User: The target is the DUF1844 domain-containing protein from Micrococcaceae.

Target sequence: MTDERQAQDVTRMDAPAEIRDIHEVPAVEVITTTAVHVMTAAAVKCGLADSPDARELMDLDEARKLITALAGLVTAAAPEIGSQHAGPLRDGLRSLQLAFREASPFPDAPGKGPGEKFTGPVN

Starting nanobody, numbered sequentially along the chain: DVQLVESGGGLVQPGGSLRLSCAASESLSSFFFMAWYRQGPGEQRELVAVIMLGGTAIYADSVKGRFTISRDNAKNMVYLLMSNLRPEDTAVYYCNRPNREPWGQGTQVTVSS

In silico complex, binder last:
Amino acid sequence: MTDERQAQDVTRMDAPAEIRDIHEVPAVEVITTTAVHVMTAAAVKCGLADSPDARELMDLDEARKLITALAGLVTAAAPEIGSQHAGPLRDGLRSLQLAFREASPFPDAPGKGPGEKFTGPVN
Amino acid sequence: DVQLVESGGGLVQPGGSLRLSCAASESLSSFFFMAWYRQGPGEQRELVAVIMLGGTAIYADSVKGRFTISRDNAKNMVYLLMSNLRPEDTAVYYCNRPNREPWGQGTQVTVSS
């Protein structure tokens, strides 16, 4: 299990906090944190936060970019970060690829969806 | 094969509260996204809330401020705390990973006076 502490909103400027310098952060943590950020953005762009009003936030062109980048990152990182970190990331990526397909009015051919050049066909 | 069993539904008056539970047959820490969906009579299943492995949650506008999704990875449980319930919240509620098959039987929530 990745032990990620709850980060404070970094846009707050009203109080000092203990912030680690990037040189102190292990590569596994940098990689997994980056992947989670991309995962979160892609979830929004695919409509996982969807309601009738939330369609303003859905953007499949943007989702395709994020899912493609995520697939590349996770594929390259998996041997470096180990299965306990890579497993949940692969699971999330698969969910995003499936959500993208469900949201698409003209689904990609098998093997042609976002990130599938790295993961192979989804489902 | 992951089994997800929903429970905690029932009949409640408008303004009331319920907590739904979802028990997973496998380690929940392996699942990045967990979600609650609902399906009202004659309607398509719709997303209610999503929670990520780290606890960040996203809600449908219709339930924001009234419902809270949470997960307890140590107990392999996902929860939906529903407050200030309205008749339009009446539905069968389902727990799953987004866009995955199969769906469980769900748990019925009925809000009526």

Model: All structures and binding outcomes here are computed predictions, not measurements.

User: Are S to F at position 29 and R to K at position 97 of the binder harmful or helpful to the complex?

Model: Very harmful, by prediction. S29 only grazes target P88, while R97 in CDR3 forms a salt bridge with target D91. The candidate has no reliable pose, so neither mutation can be singled out, and the starting design stays.

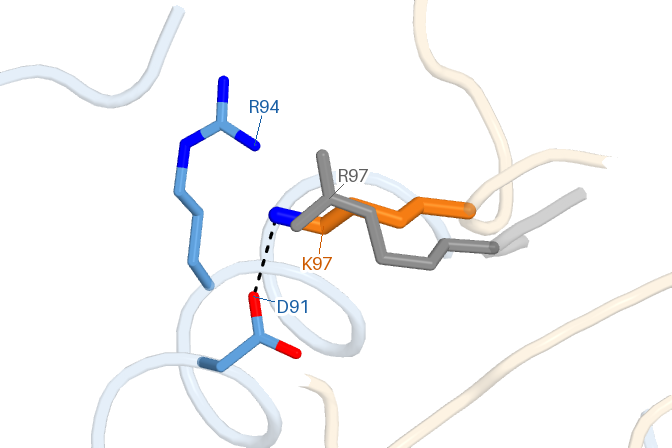
R to K at position 97 near target D91 and R94, with old side chains gray, new ones orange and target residues blue. In every panel, a dashed line is a polar contact in that particular model; the text counts only contacts that most of the models share.

User: Should I to F at position 58 with P to L at position 98 be avoided?

Model: No, predicted binding improves. In CDR2, I58 packs against target A49, whereas F58 also reaches V44 and L48. Binder L98 rests against target L48 and S95, which proline only skims, and binder R97 and N99 gain hydrogen bonds to target S95 and E102. Fuller hydrophobic packing probably helps, though the credit cannot be divided. Both mutations enter the best design so far.

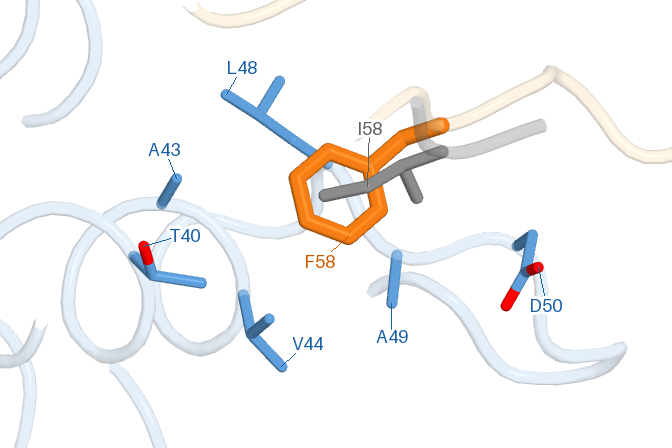
I to F at position 58, with target V44, L48 and A49.

User: Gain, loss or no change from R to Y at position 97?

Model: A large predicted loss. Arginine pairs with target D91 and makes a backbone hydrogen bond to target S95. Tyrosine merely brushes S95, and the missing charge pair is a likely cause.

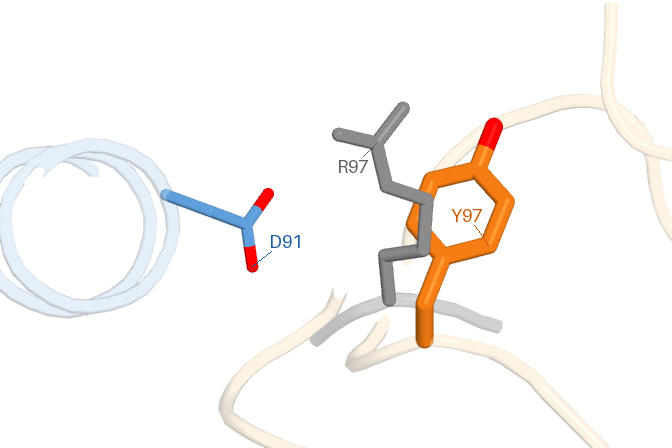
R to Y at position 97, with target D91.

User: Weaker or stronger: the binder with M to A at position 52 and F to R at position 58?

Model: Much weaker in the prediction, with no dependable pose. M52 packs against target T40, and F58 covers target V44, L48 and A49. Shortening one and charging the other plausibly spoils this hydrophobic contact.

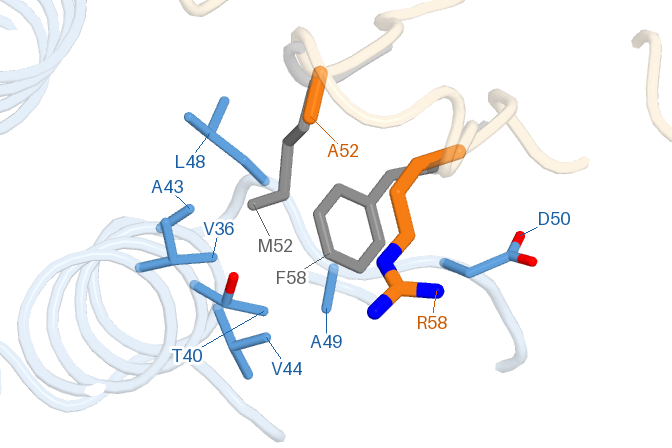
M to A at position 52 and F to R at position 58, with target T40, V44, L48 and A49.

User: Does R to E at position 100 harm or help the complex?

Model: It is predicted to harm it. R100 forms a salt bridge with target D91, hydrogen bonds to its backbone and to S95, and packs against target R94 and L98. Glutamate trades all this for a salt bridge with R94, and binder R97 and L98 lose their hold on target S95. The new charge pair apparently cannot repay that.

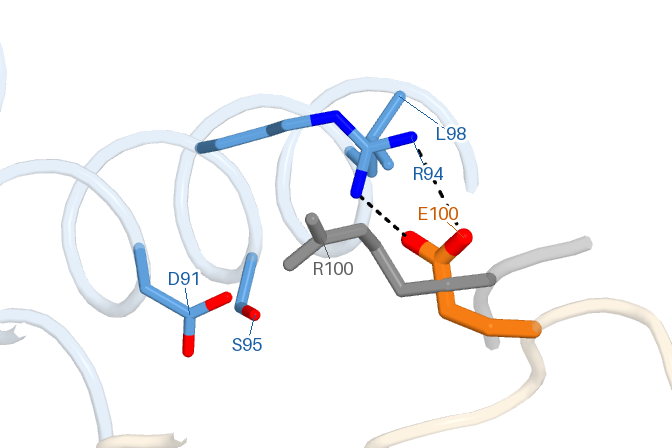
R to E at position 100, with target D91, R94, S95 and L98.

User: Should I avoid S to T at position 30 with F to L at position 32?

Model: Yes, predicted binding drops sharply, and no clear pose emerges. In CDR1, S30 hardly meets the target, but F32 packs against target V36, M39 and G92. Losing the ring is the likelier cause, though it is not isolated.

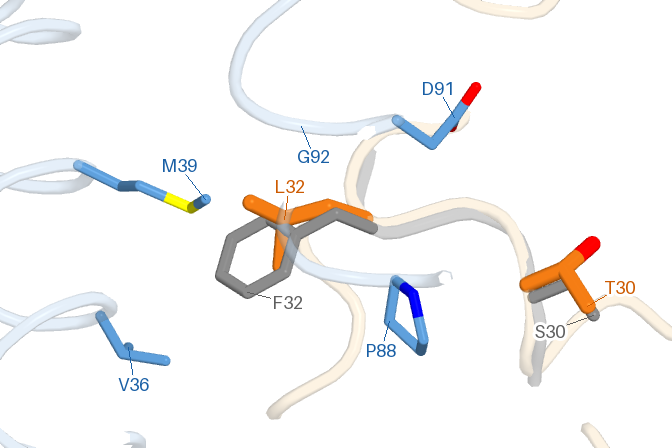
S to T at position 30 and F to L at position 32, with target V36, M39 and G92.

User: Is R to M at position 97 a gain, a loss or no change?

Model: A predicted loss. Methionine is long and flexible but uncharged. The salt bridge to target D91 and the hydrogen bond to S95 go, as does binder L98's packing on that serine. Length alone seems insufficient here.

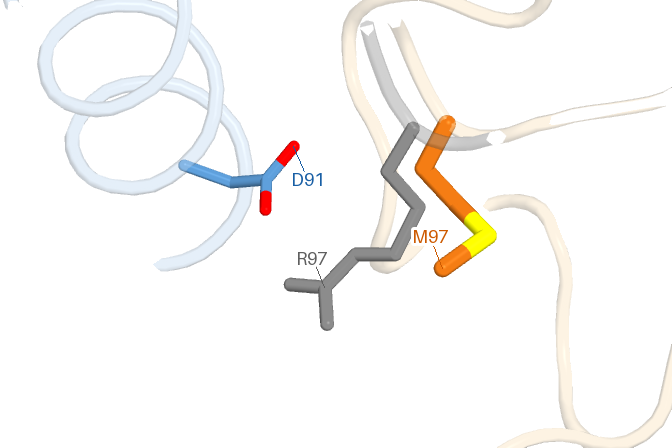
R to M at position 97, with target D91.

User: Is the binder weaker or stronger with G to N at position 54?

Model: Stronger, as modelled. G54 in CDR2 has no consistent target contact, and asparagine only grazes target V36, which does little to explain the gain. N54 joins the best design so far.

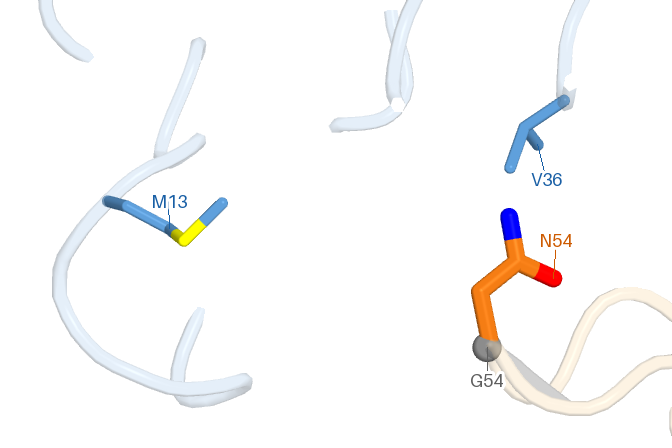
G to N at position 54, with target M13 and V36.

User: Harmful or helpful: S to R at position 30 with N to D at position 99?

Model: Harmful, the prediction says. R30, like serine, only skims target G87, P88 and D91. Binder N99 hydrogen bonds to target E102, whereas aspartate loses that bond and sets a negative charge nearby. That may contribute, but the two effects are not separated.

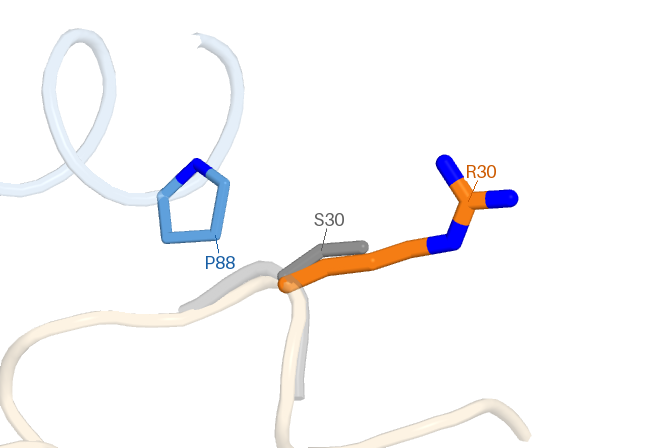
S to R at position 30, with target P88.

User: Should R to S at position 100 be avoided?

Model: Yes, binding is expected to drop. Serine just brushes target R94, giving up arginine's bonds to D91 and S95. It is polar, but probably too short to replace them.

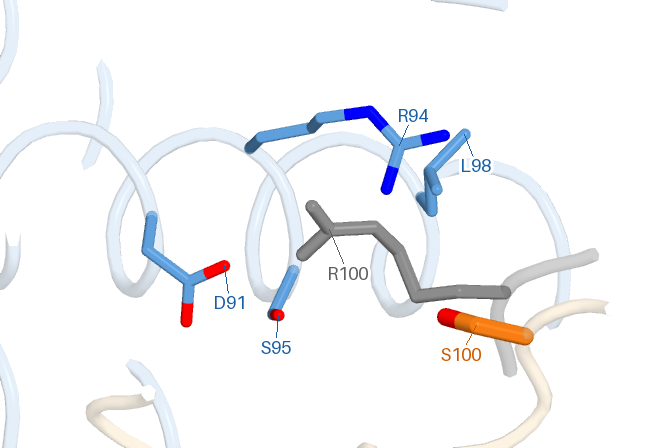
R to S at position 100, with target D91, R94, S95 and L98.

User: Gain, loss or no change from Y to K at position 59 with N to E at position 99?

Model: A predicted gain. Y59 lightly touches target D50, and lysine lightly touches A49 and D50. Binder E99 gives up the hydrogen bond to target E102 but packs against target L98, A99 and E102, despite the like charge. Binder D61 also no longer sits close to target D50. Added packing or a friendlier charge balance around D50 could be responsible. Both mutations enter the best design so far.

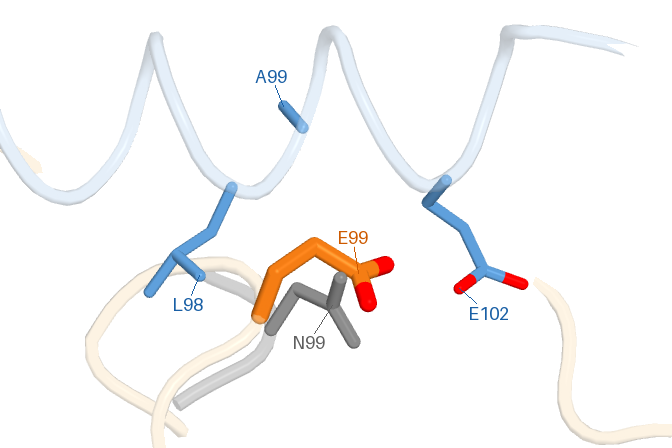
N to E at position 99, with target L98, A99 and E102.

User: Weaker or stronger with L to A at position 53 and R to V at position 100?

Model: Far weaker, by prediction. L53 packs against target P88, which alanine no longer holds. Valine only grazes target R94, S95 and L98, with no bond to D91. Either loss could matter.

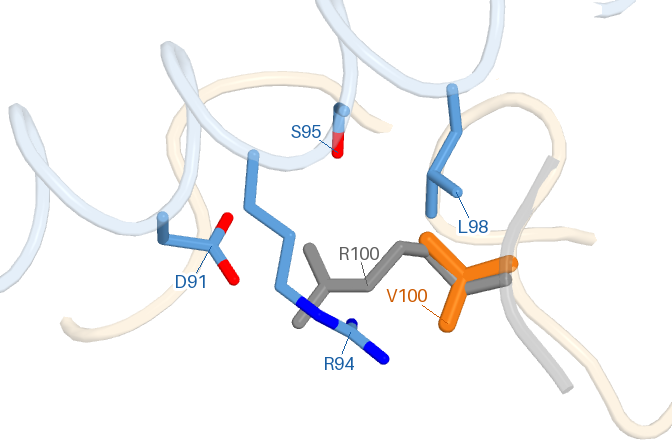
R to V at position 100, with target D91, R94, S95 and L98.

User: Is R to A at position 100 harmful or helpful?

Model: Very harmful in the model. Alanine keeps only faint contact with target R94 and L98, losing the bonds to D91 and S95. Binder R97 also ends up near target R94, a like charge. This suggests R100 anchors the loop.

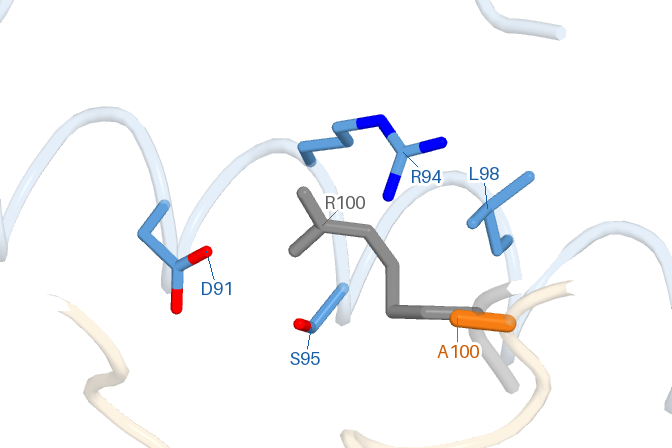
R to A at position 100, with target D91, R94, S95 and L98.

User: Should F to W at position 31 with F to S at position 32 be avoided?

Model: Yes, predicted binding falls steeply. W31 packs against target D91, which F31 only brushes. S32 keeps the backbone hydrogen bond to D91 and adds a bond to target P88's backbone, but the ring's packing on V36, M39, P88 and G92 disappears. Binder F58 also loses target V44. The new contacts seem poor substitutes for that hydrophobic packing.

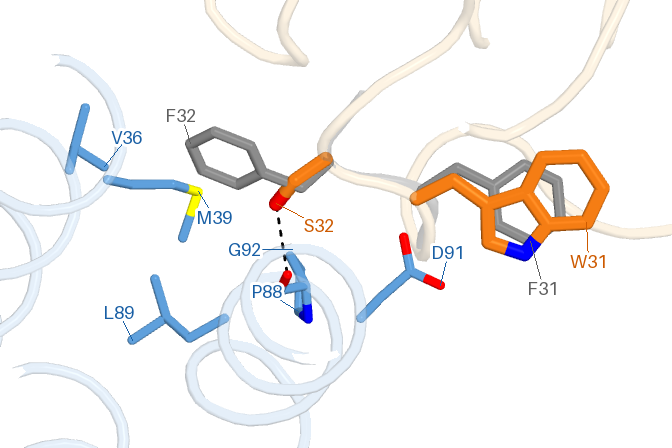
F to W at position 31 and F to S at position 32, with target V36, M39, P88 and D91.

User: Gain, loss or no change from F to G at position 32 with F to N at position 33?

Model: A large computed loss, without a trustworthy pose. Besides F32, this removes the ring of F33, which lies against target M39, A43, G92, S95 and L96. Glycine and asparagine probably cannot cover this largely nonpolar helical surface.

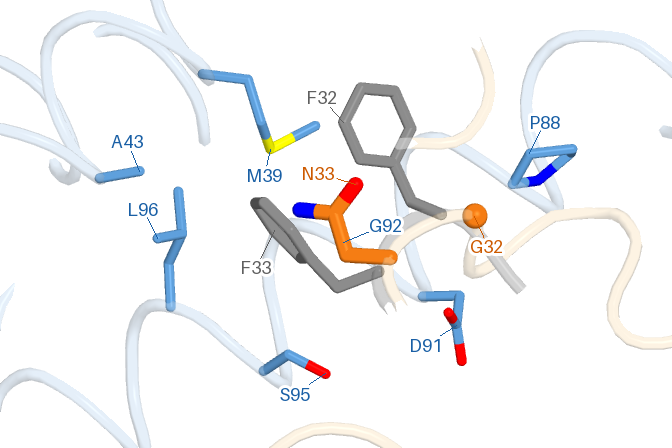
F to G at position 32 and F to N at position 33, overlaid on the earlier design's pose, with target M39, A43, G92 and L96.

User: Weaker or stronger: the binder with L to F at position 98 and R to F at position 100?

Model: Much weaker, as predicted. Binder residue 98 shifts from target S95 to L48 and A99. F100 still packs against target R94 and S95 but loses arginine's salt bridge and hydrogen bonds. Binder F33, F58 and R97 each lose contact too, so the rings may disturb the wider fit.

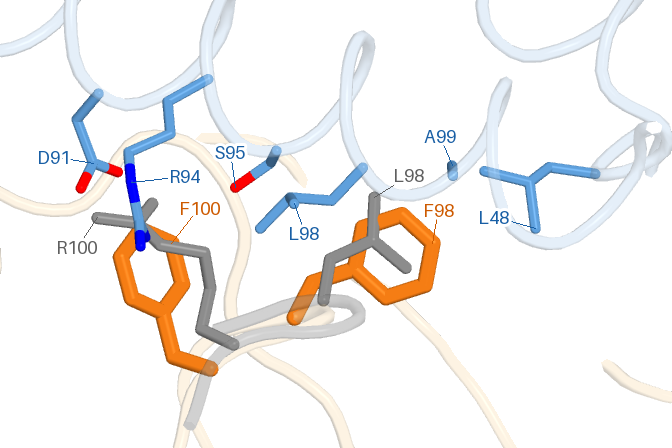
L to F at position 98 and R to F at position 100, with target L48, D91, R94, S95 and A99.

User: Are S to R at position 30 and K to D at position 59 harmful or helpful?

Model: Very harmful by prediction, leaving no reliable pose. S30 and K59 touch the target only lightly. The earlier candidate with R30 keeps its pose, so an aspartate near target D50 is a suspect, though an unconfirmed one.

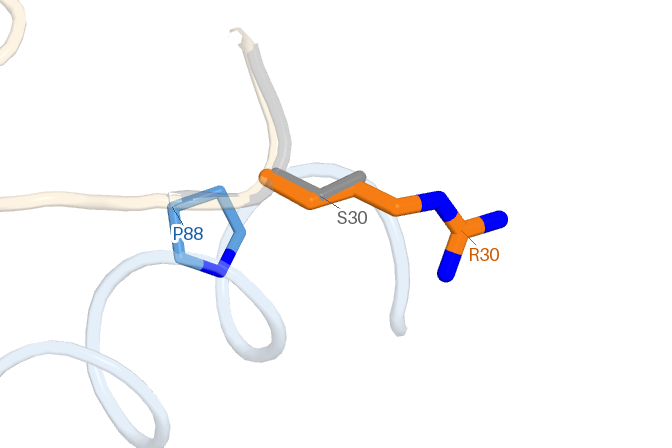
S to R at position 30, overlaid on the earlier design's pose, with target P88.

User: Should F to R at position 32 be avoided?

Model: Yes, predicted binding drops sharply, and the pose becomes uncertain. F32 sits among target V36, M39, P88 and G92, nonpolar surroundings that presumably suit a ring far better than a charge.

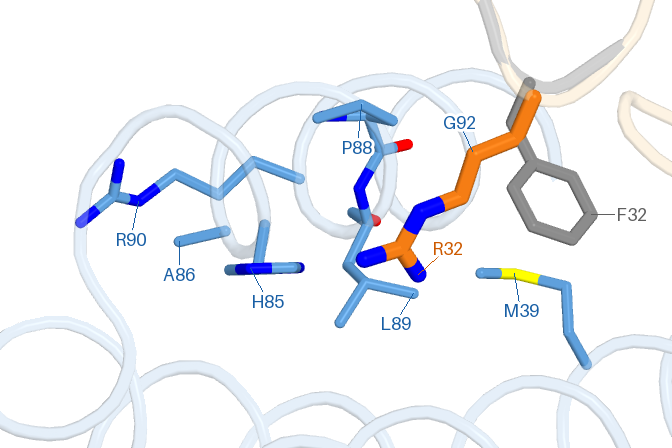
F to R at position 32, overlaid on the earlier design's pose, with target M39, P88 and G92.

User: Gain, loss or no change from F to S at position 33?

Model: A large predicted loss, with no convincing pose. Serine is probably too small and polar to replace the ring against target M39, A43 and L96. With no accompanying mutation, this shows how much the model depends on F33.

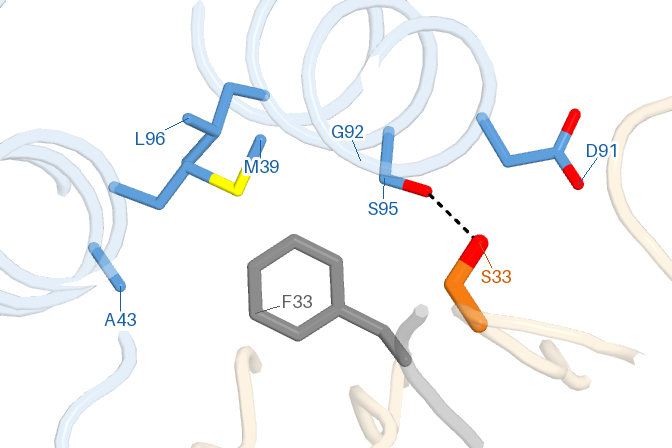
F to S at position 33, with target M39, A43, G92, S95 and L96.

User: Which design is best overall?

Model: The one carrying N54, F58, K59, L98 and E99. It is predicted to bind far better than the start, with a confidently modelled interface.

Its sequence: DVQLVESGGGLVQPGGSLRLSCAASESLSSFFFMAWYRQGPGEQRELVAVIMLNGTAFKADSVKGRFTISRDNAKNMVYLLMSNLRPEDTAVYYCNRLEREPWGQGTQVTVSS

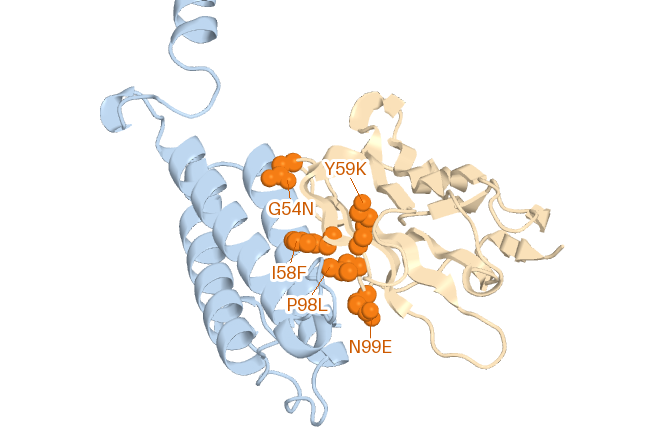
The final complex, with the target pale blue, the binder pale orange and side chains that differ from the start as orange spheres.

User: What does this target want from a binder?

Model: The predictions favor aromatic rings at binder positions 32 and 33, covering the helical surface around target M39 and G92, and arginines at 97 and 100, bonding to target D91 and S95. Around that core they favor hydrophobic side chains: M52 on target T40, L53 on P88, F58 on V44, L48 and A49, and binder L98 on S95. The evidence for these comes from paired mutations, as it does for K59 and E99, while N54 helps for unclear reasons.

The predictions argue against small or charged replacements for the rings at 32 and 33, against replacing either arginine, even to pair with target R94, and, more tentatively, against an acidic side chain at binder position 59 beside target D50.